The starting design is a nanobody (VHH) modelled against the nucleoid-associated protein SAMN05444359_10366 from Bacteroidota.

Target sequence: MFGDMMNQMQEMQEQMQKQLAEQSFSAEAGGGAVTVTCNGARSITNVKIDPEQIDLTDAEGLEDLIVVATNRALEAAAAYEAEQAGSMMNNMLPGGLGGLFGG

Starting nanobody: EVQLVESGGGLVQAGGSLRLSCAASGFTVSSYYMDWYRQAPGKQRVVVASISPSGDKIYSNSVKGRFTISRDNAKNTVYLQMNSLKPEDTAVYYCAASGNRGMPLDLDYWGQGTQVTVSS

Computed backbone of the complex, before any changes:
Amino acid sequence: MFGDMMNQMQEMQEQMQKQLAEQSFSAEAGGGAVTVTCNGARSITNVKIDPEQIDLTDAEGLEDLIVVATNRALEAAAAYEAEQAGSMMNNMLPGGLGGLFGG
Amino acid sequence: EVQLVESGGGLVQAGGSLRLSCAASGFTVSSYYMDWYRQAPGKQRVVVASISPSGDKIYSNSVKGRFTISRDNAKNTVYLQMNSLKPEDTAVYYCAASGNRGMPLDLDYWGQGTQVTVSS
Repeated sequence: MFGDMMNQMQEMQEQMQKQLAEQSFSAEAGGGAVTVTCNGARSITNVKIDPEQIDLTDAEGLEDLIVVATNRALEAAAAYEAEQAGSMMNNMLPGGLGGLFGG
Repeated sequence: EVQLVESGGGLVQAGGSLRLSCAASGFTVSSYYMDWYRQAPGKQRVVVASISPSGDKIYSNSVKGRFTISRDNAKNTVYLQMNSLKPEDTAVYYCAASGNRGMPLDLDYWGQGTQVTVSS
């Protein structure tokens, strides 16, 4: 009984990770000068720099835009993952997490 | 109608401090990424500081330790506290808002900008 529930949770986690990897999140900085894309599993899948909107002699400015866009994309992916995990946990447990701890 | 209105700019001596304000209307600042950008004469607009909907803050390396971004949700206003100002901080400072987690990035909203001039 308990071992079967643990196996089912592992299978659900595997399915969620596959579904997360199929989701895409993009974020921009500098009005579109830098766009970073990641998947829901928080892997960076693309970085796009618009050479018409960036001064290549200002490497620090470019680096700052990349940091902002990257963190923004990863935050979106992390929020999605947390929402999906929370929804899954509530659906599996009577009374949600509060019921699990006895009240 | 979405509006962003910056204020608080001016002339200040090097080593001094200034606080910029960005009053927002038409949306809730805590639901969006709120940024400060600056544009020095002849240069591109670059990010200075960012605050996420969850309150996480990011700073450019050139201002880290000197500038602090914050927001007051009751006033629907974002601030940039600028300390230990240097002549290289001279720029027009812009407030910007961009998409939240529940909405795609359709539009960036920008204010008109406020001039900050730091004399040596």

All structures and outcomes here come from computational prediction, not measurement, and real binding may differ. Residues are numbered sequentially along each chain, not by an antibody scheme.

The nanobody sits across a helical, largely acidic stretch of the target. Its Y33, D35, S50 and S98 surround the target's R72, while Y33, S52 and S54 hydrogen-bond to the target's E75. Framework residues Y37, Q44, V46, V47 and S60 extend the interface along the helix and onto nearby loops. Two binder aspartates face like charges: D56 near the target's E75, and D108 near its E28.

Each trial makes one or more swaps in the incumbent, the best design so far.

## Trial 1: Y33K

Problem: What does Y33K, a positive charge in CDR1, do?

Solution: It ranks lower than the start. Y33 rests against the target's R72 and E75 and hydrogen-bonds to the latter, whereas the lysine variant cannot be placed reliably. Repulsion from R72 is a plausible cause.

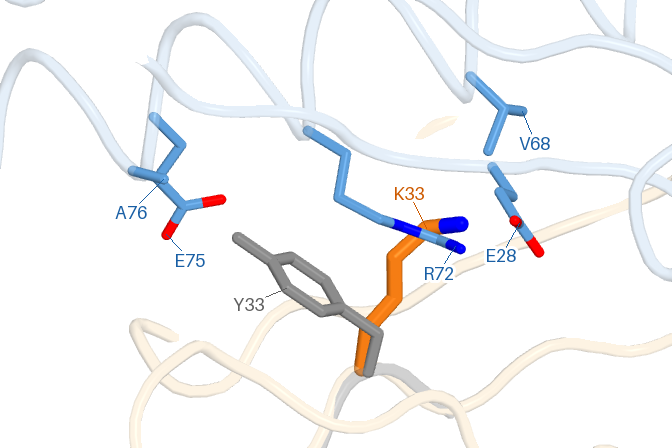
Y33K laid onto the earlier pose, with the old side chain gray, the new one orange and target residues E28, V68, R72, E75 and A76 blue. Here and below, any dashes link polar atoms that lie close in one sampled model; only those that persist from model to model count as bonds in the text.

## Trial 2: S52K

Problem: How does S52K fare in CDR2?

Solution: The variant underperforms in silico. Serine hydrogen-bonds to the target's E75, and with lysine the model finds no dependable arrangement, leaving no new contacts to explain the drop.

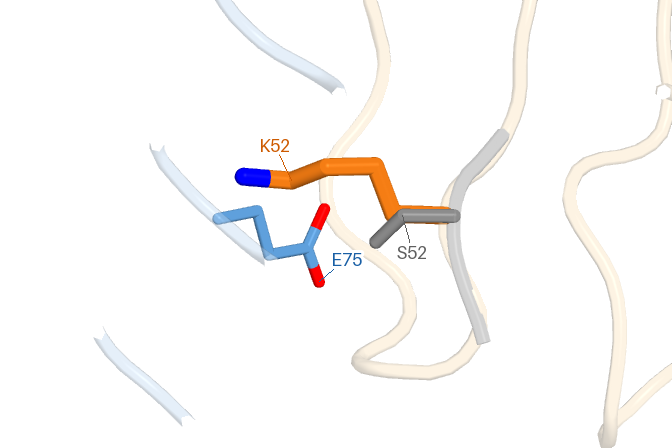
S52K laid onto the earlier pose, beside target E75.

## Trial 3: N100V

Problem: What follows when N100V makes a polar CDR3 position hydrophobic?

Solution: The design ranks higher and becomes the incumbent. Asparagine has no lasting contact, but valine nestles against the target's R72 and A76. Its neighbours engage too: R101 pairs backbone to backbone with the target's S26, and M103 meets the target's F25. A compact nonpolar group appears to seat the loop between helix and strand.

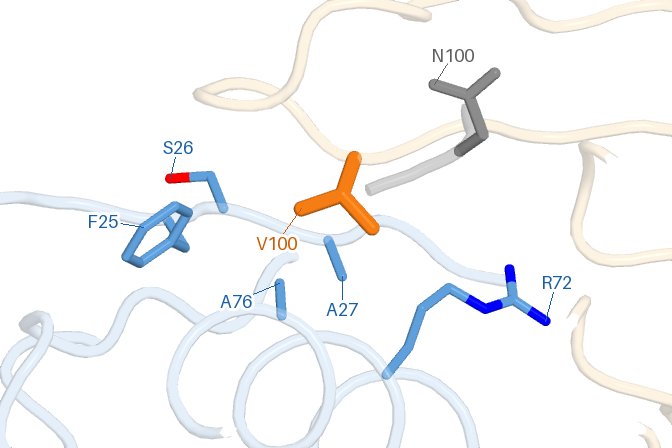
N100V with the old binder laid onto the new pose, near target F25, S26, A27, R72 and A76.

## Trial 4: D35N and S54E

Problem: What comes of pairing D35N in CDR1 with S54E in CDR2?

Solution: The pair ranks far lower, with no trustworthy pose. D35N removes the charge behind a salt bridge to the target's R72, and S54E puts an acid where serine hydrogen-bonds to the target's E75. Either or both could be responsible.

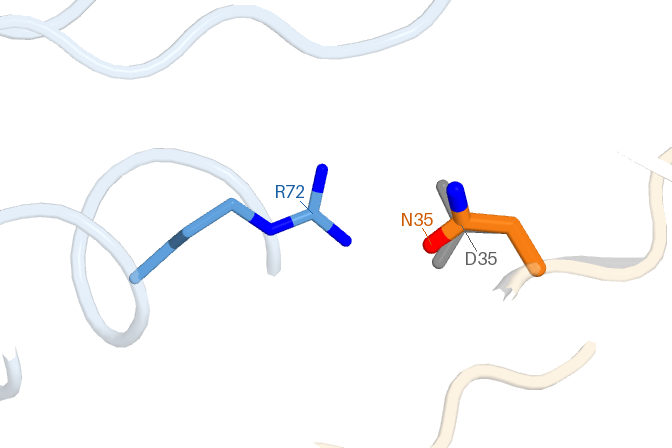
D35N laid onto the earlier pose, beside target R72.

## Trial 5: D35Y

Problem: How does the design respond to D35Y alone?

Solution: It underperforms by a wide margin in silico. Tyrosine cannot reproduce the salt bridge to the target's R72, and the nanobody's placement becomes uncertain. The missing charge probably matters, although added bulk may contribute.

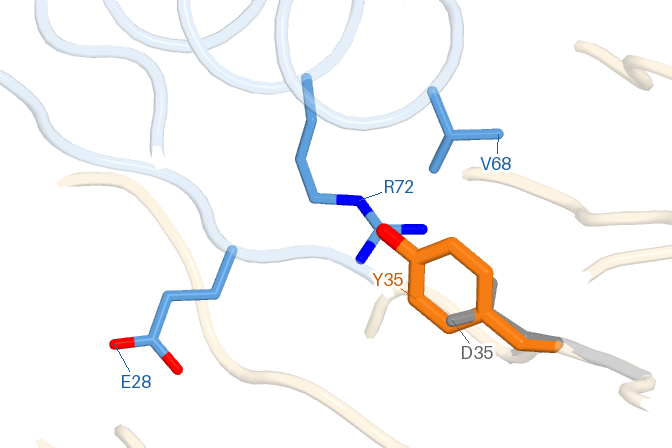
D35Y laid onto the earlier pose, near target E28, V68 and R72.

## Trial 6: Y33L

Problem: What happens when Y33L trades an aromatic ring for a branched chain?

Solution: The variant ranks far below the incumbent and has no convincing fit on the target. Leucine offers neither a flat face for the target's R72 nor a hydroxyl for its E75, so a purely aliphatic group may be ill suited to this charged spot.

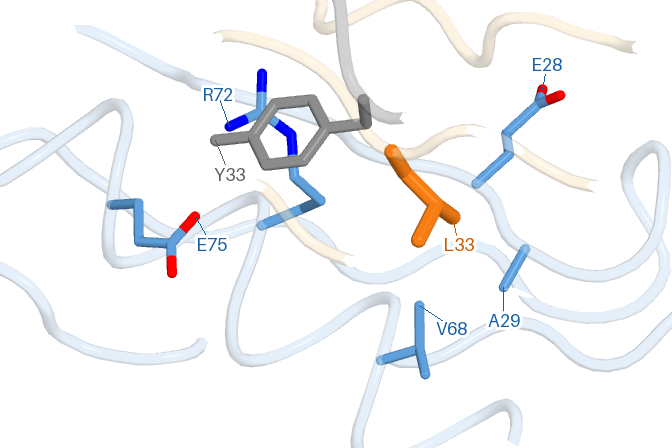
Y33L with target E28, A29, V68, R72 and E75.

## Trial 7: I58F

Problem: What happens when I58F trades a branched chain in CDR2 for a ring?

Solution: This swap outperforms the incumbent in silico and is carried forward with N100V. Isoleucine touches the target's N71, whereas phenylalanine spreads over its D64, V67 and V68, probably covering the helix's nonpolar patch more fully. Binder S60 also moves from touching the target's D64 to hydrogen-bonding with it, and V100 reaches the target's F25.

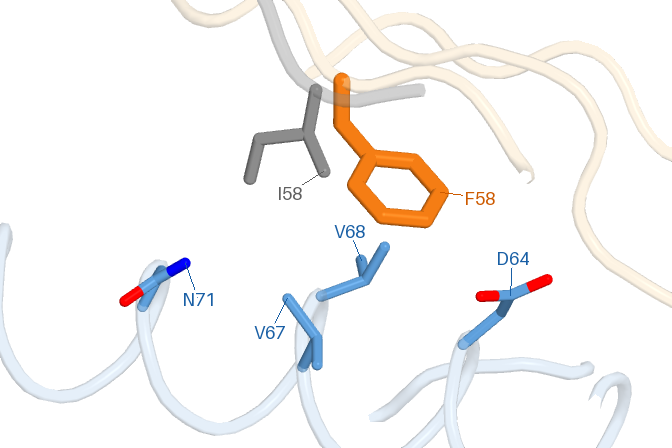
I58F with target D64, V67, V68 and N71.

## Trial 8: F58Y and R101G

Problem: How do F58Y in CDR2 and R101G in CDR3 fare together?

Solution: They rank lower. Tyrosine keeps the ring's contacts and adds a hydrogen bond to the target's D64, but glycine loses the backbone pairing with the target's S26, and V100 slips off its F25. A more flexible CDR3 may outweigh the new bond, though neither swap is tested alone.

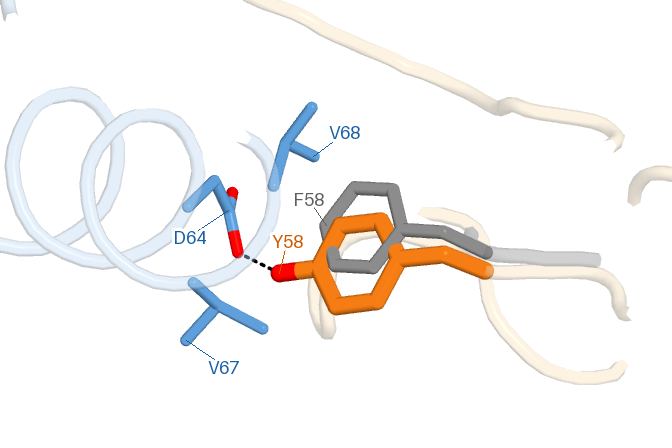
F58Y with target D64, V67 and V68.

## Trial 9: Y33H

Problem: What does the smaller ring of Y33H change?

Solution: The ranking is about level, so the incumbent stays. Histidine still leans on the target's R72 but gives up tyrosine's contacts with the target's E75. This suggests that R72 is the more important partner for position 33.

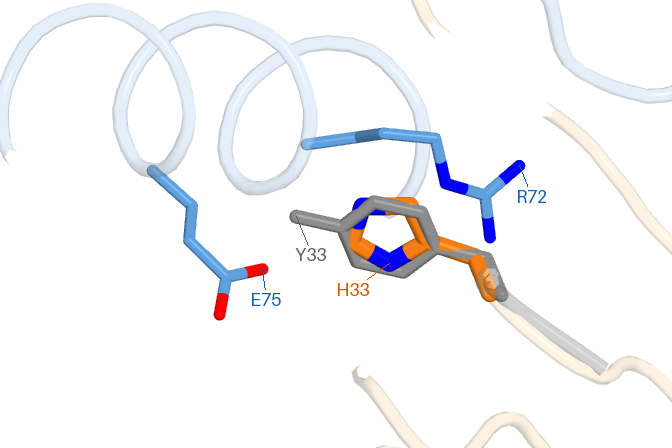
Y33H with target R72 and E75.

## Trial 10: D108R

Problem: What is the effect of reversing a CDR3 charge with D108R?

Solution: The design underperforms in silico. Arginine turns a like-charge encounter with the target's E28 into a salt bridge, while Q44 gains contact with the target's Q53 and S98 a hydrogen bond to its R72. These changes look favorable and do not explain the result.

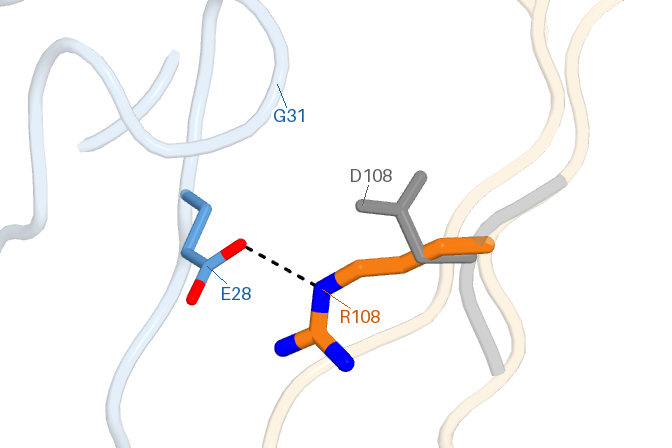
D108R with target E28 and G31.

## Trial 11: R101K and D108R

Problem: What if D108R comes with R101K?

Solution: This combination also ranks below the incumbent. Lysine preserves the backbone pairing with the target's S26, and R108 forms a salt bridge to the target's E28 and a hydrogen bond to its G31 backbone. Again the contacts give no reason, though D108R is the common factor.

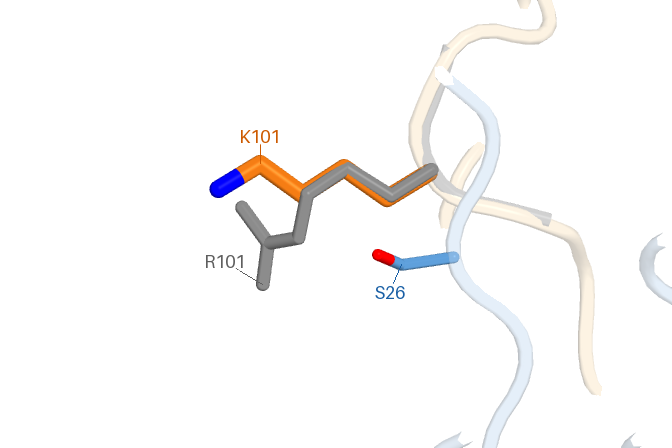
R101K beside target S26.

## Trial 12: Y33L with F58 present

Problem: How does Y33L behave now that the incumbent carries F58?

Solution: Once more it ranks far lower. Tyrosine's contacts with the target's R72 and E75 give way to an unreliable pose, so the added packing at position 58 apparently cannot compensate.

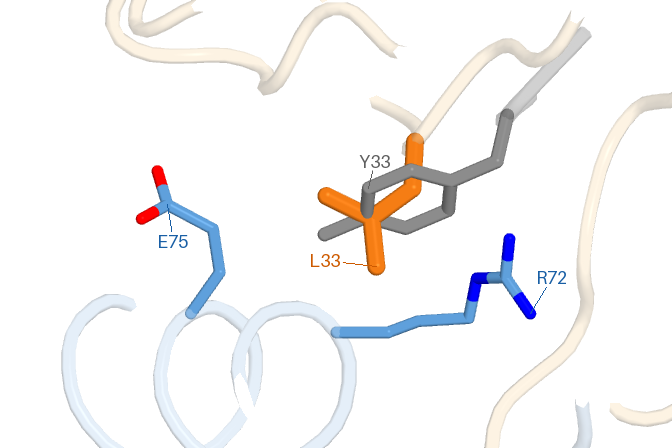
Y33L with target R72 and E75.

## Trial 13: Y33G and V100A

Problem: What results from shortening two side chains with Y33G and V100A?

Solution: The variant underperforms heavily in silico. Glycine only grazes the target's R72, and alanine meets the target's A27 in place of F25, R72 and A76. The nanobody shifts, gaining some contacts but losing the hydrogen bonds from Y37 and Q44 to the target backbone at G30 and D55. Either side chain, or both, may help fix its orientation.

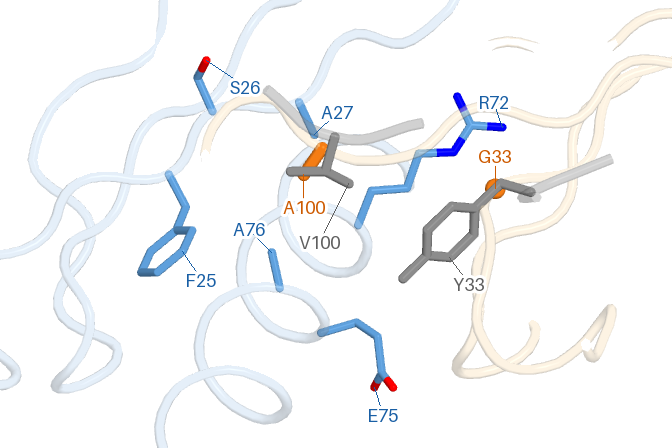
V100A and Y33G with target F25, S26, A27, R72, E75 and A76.

## Trial 14: S52A

Problem: What does removing a hydroxyl with S52A do?

Solution: It makes little difference to the ranking and is not kept. In this incumbent, serine only brushes the target's E75, as does alanine, so there seems to be little to lose.

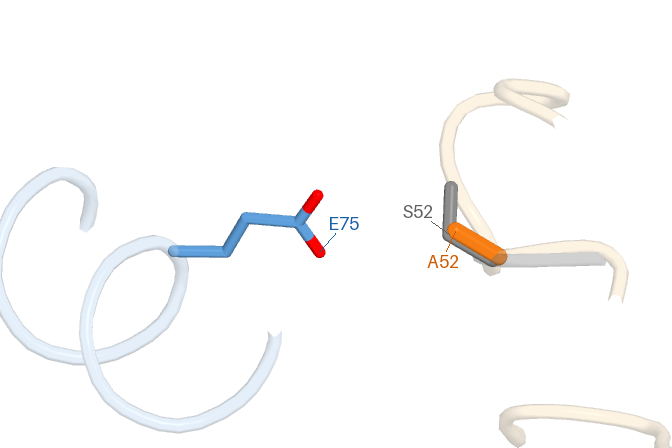
S52A beside target E75.

## Trial 15: S52K with F58 and V100 present

Problem: How does S52K fare in the current incumbent?

Solution: This time it roughly ties, and S52 stays. Lysine forms a salt bridge with the target's E75, and binder D56 no longer crowds that acid. Possibly offsetting this, Y33 stops packing against E75 and Q44 loses its hydrogen bond to the target's D55. The contrast with trial 2 shows that a swap's predicted effect can depend on the rest of the binder.

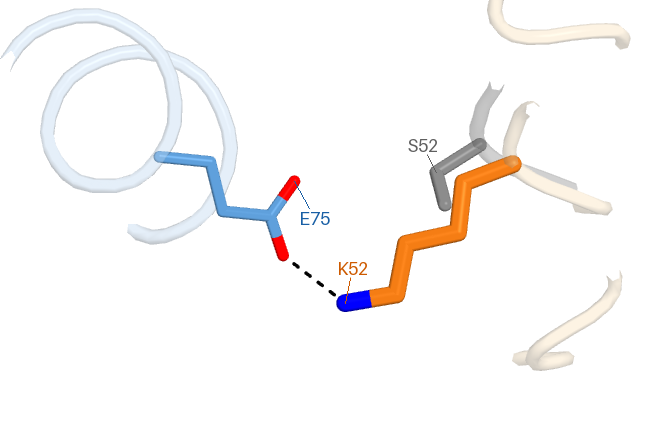
S52K beside target E75.

## Trial 16: S50T

Problem: What does the extra methyl group of S50T do in CDR2?

Solution: The design ranks about the same, leaving the incumbent in place. A hydrogen bond to the target's R72 is exchanged for contact with its V68, apparently an even trade.

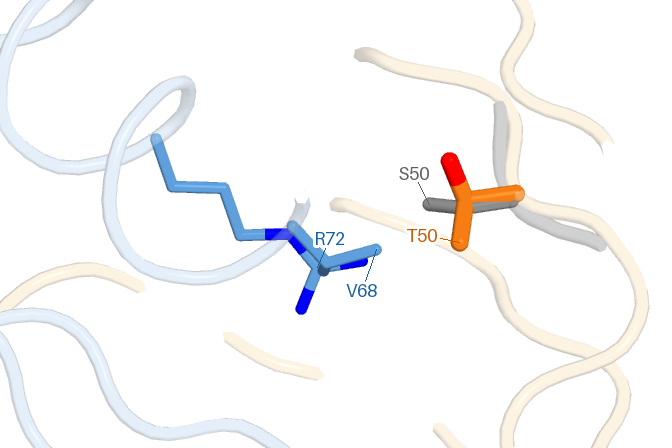
S50T with target V68 and R72.

## Trial 17: Y33D and S52N

Problem: What comes of combining Y33D with S52N?

Solution: Together they rank higher and give the new incumbent. Aspartate forms a salt bridge with the target's R72, though it loses tyrosine's hydrogen bond to the target's E75 and brings a like charge near it. Asparagine, longer than serine, supplies its own hydrogen bond to E75. Binder S98 also engages R72, while Q44 trades its hydrogen bond to the target's D55 for contact with Q53. The swaps may complement each other, but neither can be credited alone.

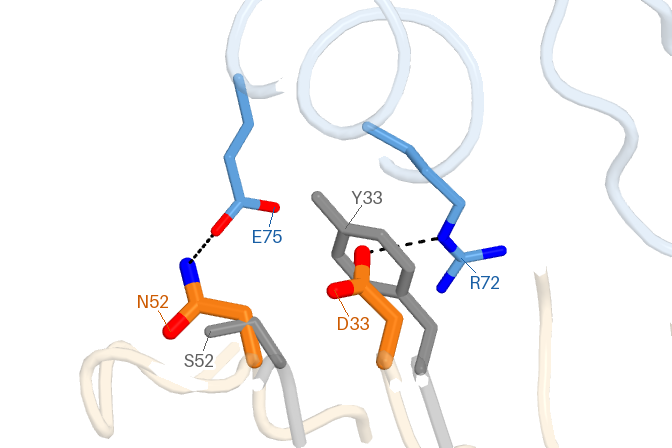
Y33D and S52N with target R72 and E75.

## Trial 18: S98A and V100P

Problem: How does CDR3 respond to S98A and V100P?

Solution: The pair underperforms in silico and is dropped. Alanine touches the target's R72 without serine's hydrogen bond, and proline holds none of valine's contacts. Binder S50 and R101 lose their hydrogen bonds to the target's R72 and S26, and M103 leaves the target's F25. Proline may distort the loop, but the missing hydroxyl could matter as well.

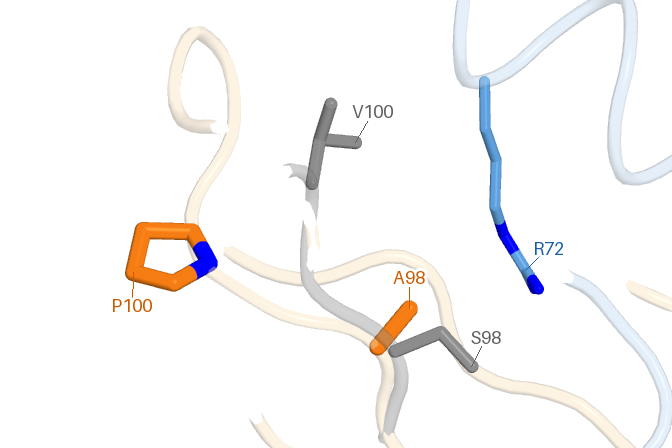
V100P and S98A with the old binder laid onto the new pose, beside target R72.

## What this target wants

The best design, from trial 17, carries Y33D, S52N, I58F and N100V. It ranks far higher than the start, and its interface is predicted with moderate confidence.

Final nanobody: EVQLVESGGGLVQAGGSLRLSCAASGFTVSSYDMDWYRQAPGKQRVVVASINPSGDKFYSNSVKGRFTISRDNAKNTVYLQMNSLKPEDTAVYYCAASGVRGMPLDLDYWGQGTQVTVSS

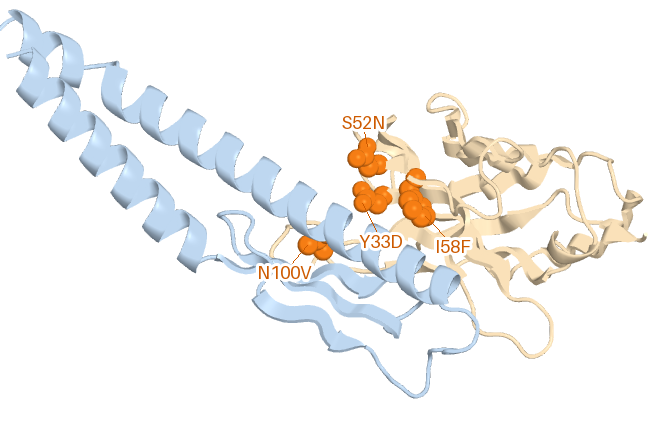
The final complex, with the target pale blue, the binder pale orange and side chains that differ from the start as orange spheres.

The predictions favor a binder that surrounds the target's R72 with acids and hydroxyls, here D33, D35, S50 and S98. Position 33 accepts tyrosine or histidine, and the best design pairs aspartate there with an asparagine at 52 that bonds to the target's E75. Around this polar center, they favor phenylalanine at 58 over the target's V67 and V68, and valine at 100 against its F25, R72 and A76, with the backbone of binder residue 101 paired to the target's S26. Framework residues Y37, Q44, V46, V47 and S60 add further contacts but are never varied.

The same predictions argue against lysine or leucine at 33, replacing the aspartate at 35, and arginine at 108 despite its salt bridge. On the less direct evidence of paired swaps, they also disfavor glycine at 33 or 101 and alanine or proline at 100.